An arginine in a loop of AlgB, the alginate biosynthesis transcriptional regulatory protein from the PVC group, was the landmark of this site. It shared that loop with a proline and two valines, beside a helical surface, and a 91-residue minibinder was modelled across both. Every structure and outcome here was computed, and none rests on a binding measurement.

The target sequence was: MNDYSNIRVLVVDDEPGIRDSLSAFLDDYGFDAMGCGSTEEARDLMIENTFDVCVVDLRLPGLSGEDLILLASKRFPSQRYIIHTGSISYNLPQELRAIGMRPEHVFHKPVRVLSMLVKRIKELAENPAAQLPLPKLQQAE

The starting binder was: FPVKGGPLSPEVKEELREMARILAPGLGDDDVDEHVERVNNLRLNKEFIYLVFRLAVQNPKPSSIYKIQRVLDKRKRGLPVTPEELASLAQ

Predicted structure:
């Protein structure tokens, strides 16, 4: 039995069935998981709570999931991000790569092997440096 | 039903692939194959696997493939799967 209760996860997805299913799956592994349906609600939750990893749908009411990640990364520098997208051809834009996101932090809907999502969340929570800008990029100014 | 089972036969795998295509019509053939092989590797009782898939195909939803994975994962890990959880696959 895995117990990840010290890892706090936010699932941001406006599709209730997917949001609830992901949150329940993470709860079964012992994560402290919460879900919400919009960028506005996500921001409010991030102000009131500290999350280790946010699993973010790109299509959300209000700001896009990409905009949420960019804004949240500045305000909450300890949080890490996973994209969960319905776009089969999605490529990370330069702005997200610049904050340290990589292709392995993108999961396309539907996720075929949910245990891989669990593994990625655990890796990011335990090694947050896996999603930091490269030192040379930070020095390029 | 017993929890564990042996490797799934090619016939059973093909039936599962057909149901997975109904549940997740956007997946390509390689993705369907990967999903079914993952299910096979759980080494669960095949009658339970069939029950889970056949319930979900009665009313496919975008969440169906996630619900299936949750139920099978719980069974693999020895966590209880309630009648309500099984019924929700068809809703």
């Amino acid at each position: 039995m895995n117990d990840y209760s010290n890892i706090r996860v936010l699932v941001v997805d406006d599709e209730p069935g997917i949001r609830d299913s992901l949150s329940a799956f993470l709860d079964d592994y012992g994560f402290d998981a919460m879900g919400c349906g919009s960028t506005e609600e996500a921001r409010d939750l991030m102000i009131e709570n500290t999350f280790d990893v946010c699993v973010v749908d790109l299509r959300l009411p209000g700001l896009s999931g990409e905009d949420l990640i960019l804004l949240a990364s500045k305000r909450f520098p300890s949080q890490r991000y996973i994209i969960h997208t319905g776009s089969i051809s999605y490529n990370l834009p330069q702005e997200l790569r610049a904050i340290g996101m990589r292709p392995e932090h993108v999961f396309h809907k539907p996720v075929r092997v949910l245990s891989m999502l669990v593994k990625r969340i655990k890796e990011l929570a335990e090694n947050p440096a896996a999603q930091l800008p490269l030192p040379k990029l930070q020095q390029a100014e | 039903f017993p929890v564990k089972g042996g490797p799934l036969s090619p016939e059973v795998k093909e039936e599962l692939r057909e149901m997975a295509r109904i549940l997740a019509p956007g997946l390509g053939d390689d993705d369907v194959d990967e999903h079914v092989e993952r299910v096979n590797n759980l080494r669960l009782n095949k009658e339970f696997i069939y029950l889970v898939f056949r319930l979900a195909v009665q009313n496919p939803k975008p969440s169906s493939i996630y619900k299936i994975q949750r139920v099978l994962d719980k069974r693999k890990r020895g966590l209880p799967v309630t009648p309500e959880e099984l019924a929700s696959l068809a809703q």

The binder's second helix met the target loop around that arginine, R112, while its fourth helix reached from the same loop to the target's I18, F25 and Y29. Each design was compared with the best so far, which I will call the reference.

We begin with I65F, in the fourth helix, where isoleucine rested against the target's P110. Predicted affinity rose, and this design became the reference. The phenylalanine kept P110 and also reached R112. Nearby, the binder's E34 settled against R112, while its Q69 lost a hydrogen bond to that residue's backbone. The broader ring probably covered the loop more fully.

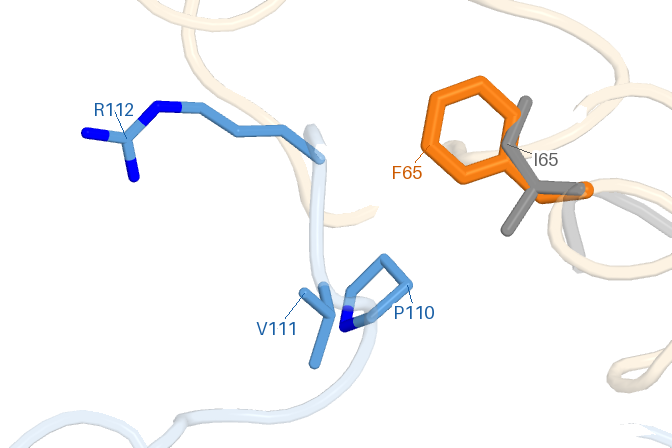
I65F beside target P110, V111 and R112, with the old side chain in gray, the new one in orange and target residues in blue. Each close-up shows one of several predicted models, with close polar atoms joined by dashes; the description keeps to bonds found in a majority of the models.

One turn along came Q69V. The glutamine hydrogen-bonded to the backbone of target V111 and L114, and also lay against L114. Computed binding went down sharply. No reliable pose emerged, presumably because valine is shorter and its side chain cannot form hydrogen bonds.

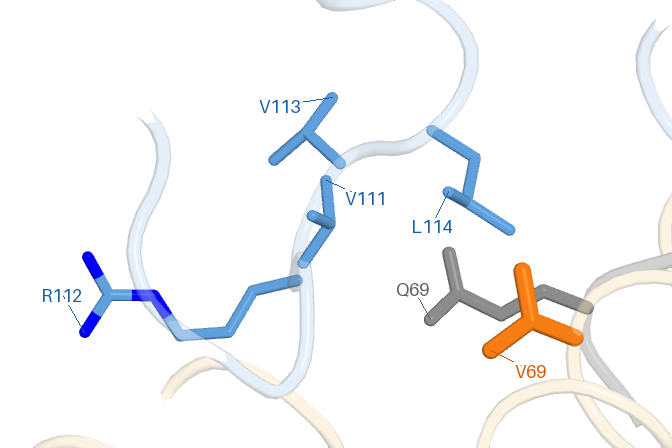
Q69V with target residues V111 through L114.

In the second helix, H35E replaced a histidine that hydrogen-bonded to the backbone of target R112. This design came out far behind in the prediction and could not be placed with confidence. If the histidine was donating to a backbone carbonyl, a charged glutamate would have been a poor substitute.

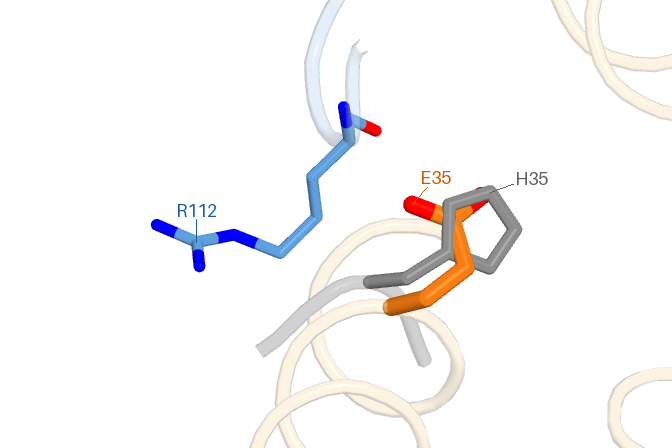
H35E next to target R112.

Now consider Y66V. The tyrosine touched the target's I18, L22, H84, P110, V111 and L114, with hydrogen bonds to H84 and the V111 backbone. Predicted affinity fell steeply, leaving the binding geometry uncertain. Valine likely left a hollow where the ring had been, and it had no hydroxyl to offer the polar partners.

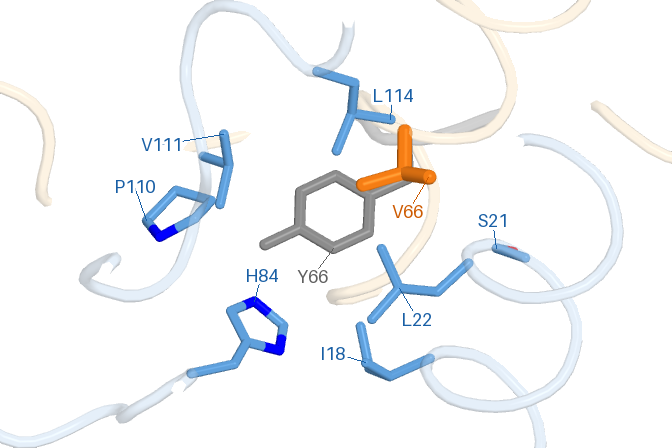
Y66V overlaid on the reference pose, among target I18, L22, H84, P110, V111 and L114.

L27Y changed a leucine in a binder loop that leaned on target P110. The variant was expected to be a much weaker binder. There was no trustworthy complex to inspect, but a long, rigid ring may have been too much for the space.

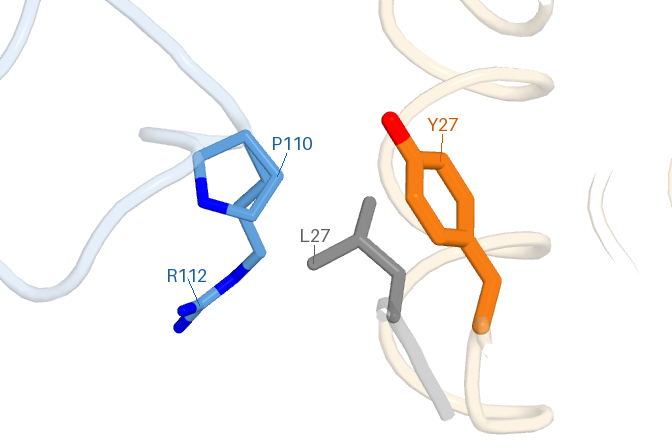
L27Y laid onto the reference pose near target P110 and R112.

Back in the second helix, R38F exchanged an arginine that contacted target V113 and hydrogen-bonded to S115. Computed binding went down a long way, and no dependable arrangement was found. Phenylalanine's bulk or its lack of polar groups could have been responsible.

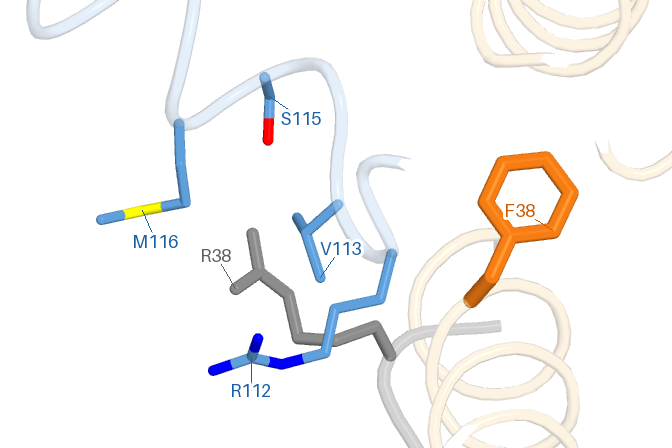
R38F on the reference pose, with target R112, V113, S115 and M116.

Near the start of the fourth helix, S63E altered a serine that touched target G17. The design came out far ahead in the prediction and became the reference, now carrying S63E/I65F. Glutamate contacted both G17 and I18 on the target. No salt bridge appeared, so its longer reach may have helped, although that modest change hardly explained so large a gain.

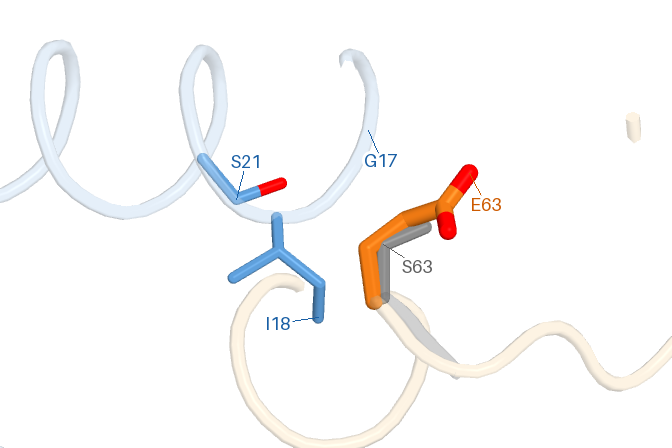
S63E alongside target G17, I18 and S21.

Q69E returned to the glutamine that bonded to the backbone of target V111 and L114. Predicted affinity fell heavily, with no convincing pose. Glutamate has nearly the same shape but lacks the amide's hydrogen-bond donor. Taken with the valine result, this suggested that the position needed the amide itself.

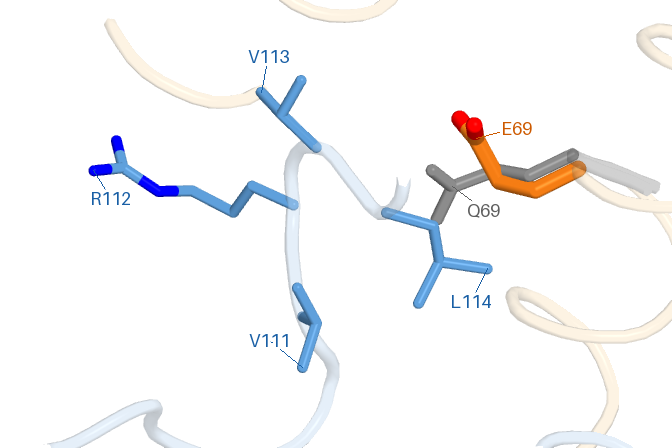
Q69E beside the target stretch from V111 to L114.

With F65L, leucine replaced the ring lying against target P110 and R112. The prediction put this design well behind the reference, by a large margin, and its placement was unresolved. Phenylalanine had now outranked both isoleucine and leucine, which pointed to a preference for a flat aromatic face.

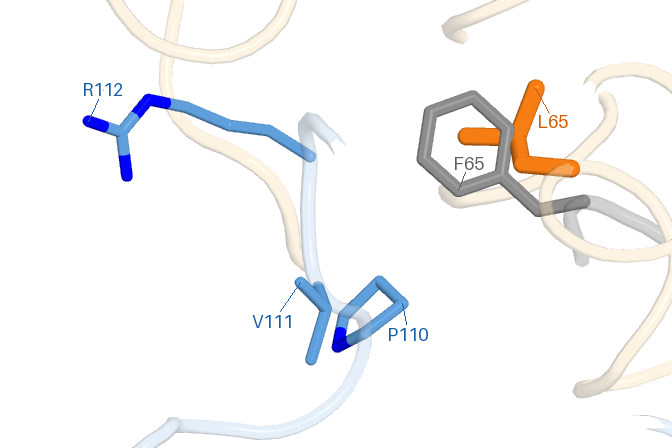
F65L superimposed on the reference pose at target P110, V111 and R112.

R43G removed a side chain from a binder loop that had no consistent contact with the target. Computed binding stayed about level, and the edit was not kept. Glycine made no lasting contact either, as one would expect outside the interface.

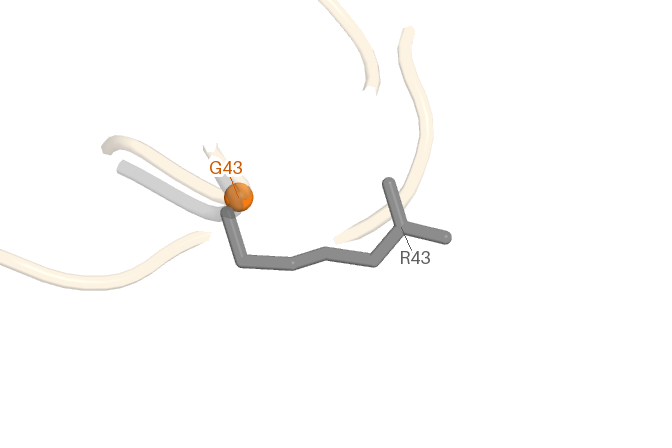
R43G, with no target residue near enough to draw.

R77E reversed a charge in the fourth helix, where arginine hydrogen-bonded to the backbone of target D28 and rested on Y29. Predicted affinity fell. Glutamate gave up both contacts and touched target M1 instead. The binder's D73 also stopped packing against Y29, though its R38 gained a hydrogen bond to target S115. The lost contacts, and perhaps repulsion from D28, seemed to outweigh that gain.

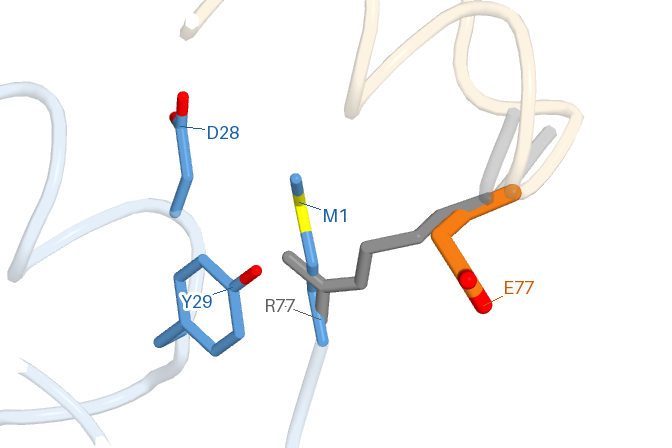
R77E with target M1, D28 and Y29.

R38H revisited the second-helix arginine, which in this reference simply lay against target V113. Computed binding went up, making R38H/S63E/I65F the reference. Histidine touched the same valine, so the contacts did not explain the improvement. A compact, polar ring might have suited this spot better than flexible arginine or the larger, nonpolar phenylalanine.

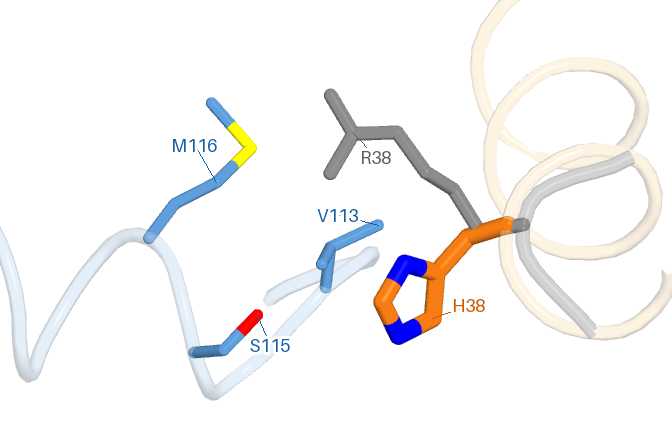
R38H near target V113, S115 and M116.

L27W put tryptophan in place of the loop leucine, which now touched both P110 and R112 on the target. This was expected to be a far weaker binder, and it yielded no credible pose. As with tyrosine, crowding by a large ring was a plausible cause.

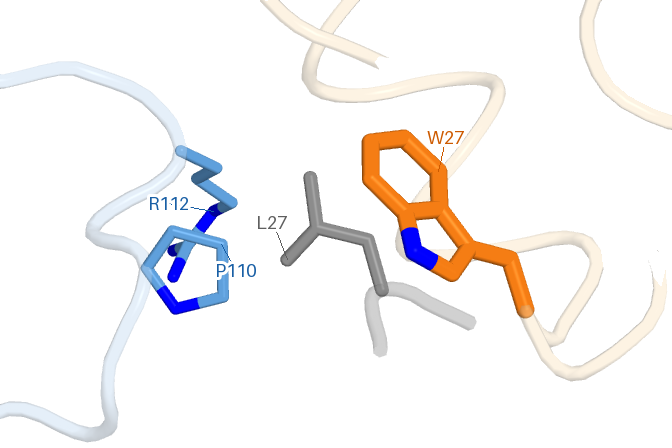
L27W overlaid on the reference pose beside target P110 and R112.

In K74R, arginine replaced a fourth-helix lysine that sat against target D28. Computed binding went down markedly, far enough to count as a large loss, and the complex was poorly defined. The charge had not changed, so the bulkier tip may have mattered, but the contacts gave no clear answer.

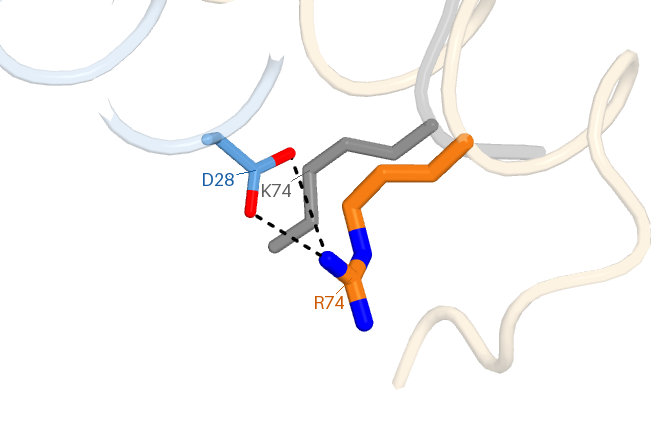
K74R next to target D28.

Y50L edited the third helix, at a tyrosine with no regular target partner. Predicted affinity was essentially unchanged, and the reference stood. Leucine also stayed out of the interface, and the fold apparently tolerated either residue.

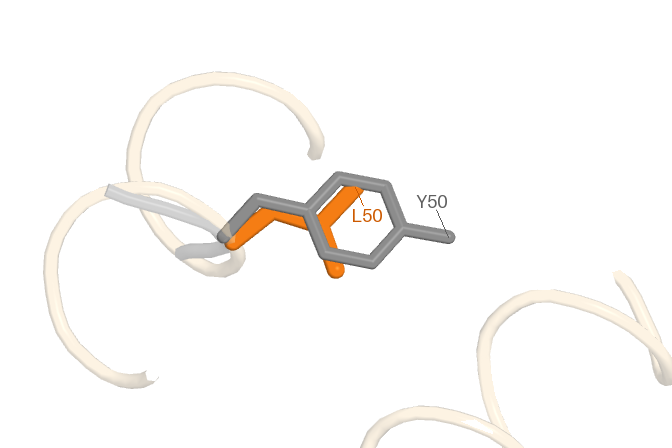
Y50L, with no target residue within drawing distance.

E15R reversed a charge in the first helix, at a glutamate that made no persistent contact with the target. The design came out far behind in the prediction, without a reliable pose. Interface contacts could not account for this; a disturbed charge balance within the binder was one possibility.

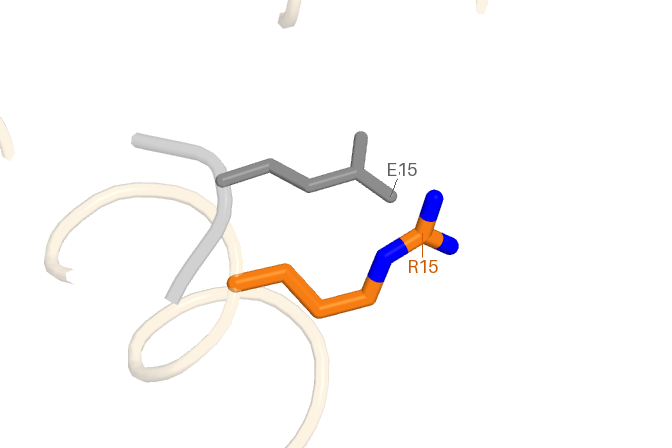
E15R placed on the reference pose, with no target residue close enough to show.

D31F replaced a second-helix aspartate that lay against target R112 and formed a salt bridge with it. Predicted affinity fell a long way, and the binder's position became uncertain. Losing the charge pair while adding a bulky ring was the likely cause.

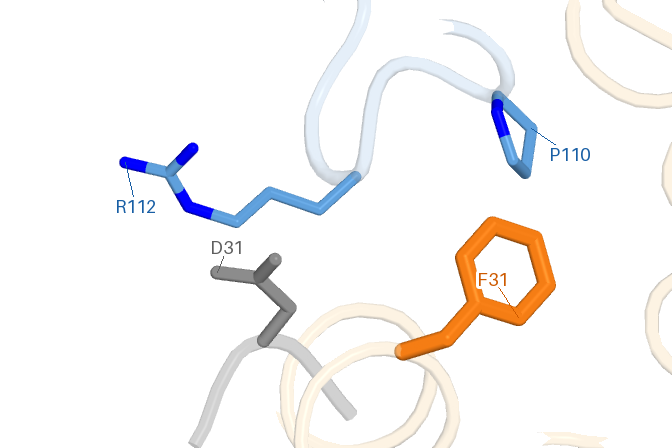
D31F laid onto the reference pose with target P110 and R112.

The best design overall was therefore R38H/S63E/I65F. It came out far ahead of the start in the prediction, with a confidently modelled interface.

Its sequence was: FPVKGGPLSPEVKEELREMARILAPGLGDDDVDEHVEHVNNLRLNKEFIYLVFRLAVQNPKPESFYKIQRVLDKRKRGLPVTPEELASLAQ

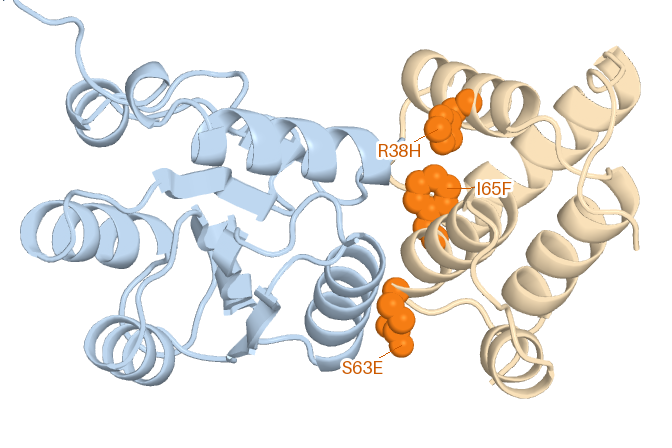
The whole final complex, with the target in pale blue, the binder in pale orange and side chains that differ from the start as orange spheres.

So what did this target want from a binder? Along its loop, the predictions favored hydrogen bonds to the backbone from the binder's H35, Y66 and Q69, with the tyrosine also filling a largely hydrophobic patch. Around target P110 and R112, they favored leucine at binder position 27, phenylalanine at 65 and an acid at 31, accompanied by a second salt bridge from E34, which was never varied. Histidine was preferred at binder position 38, against target V113.

On the target's helical surface, the predictions favored glutamate at binder position 63, reaching I18, with lysine at 74 and arginine at 77 near D28. The binder's R70 and D73 also contacted this surface, though neither was tested. The changes to avoid, by these predictions, were stripping out the backbone hydrogen bonds, placing large rings at binder position 27 or phenylalanine at 31 or 38, swapping lysine for arginine at 74, and reversing the charge at 77 or even at 15, away from the interface.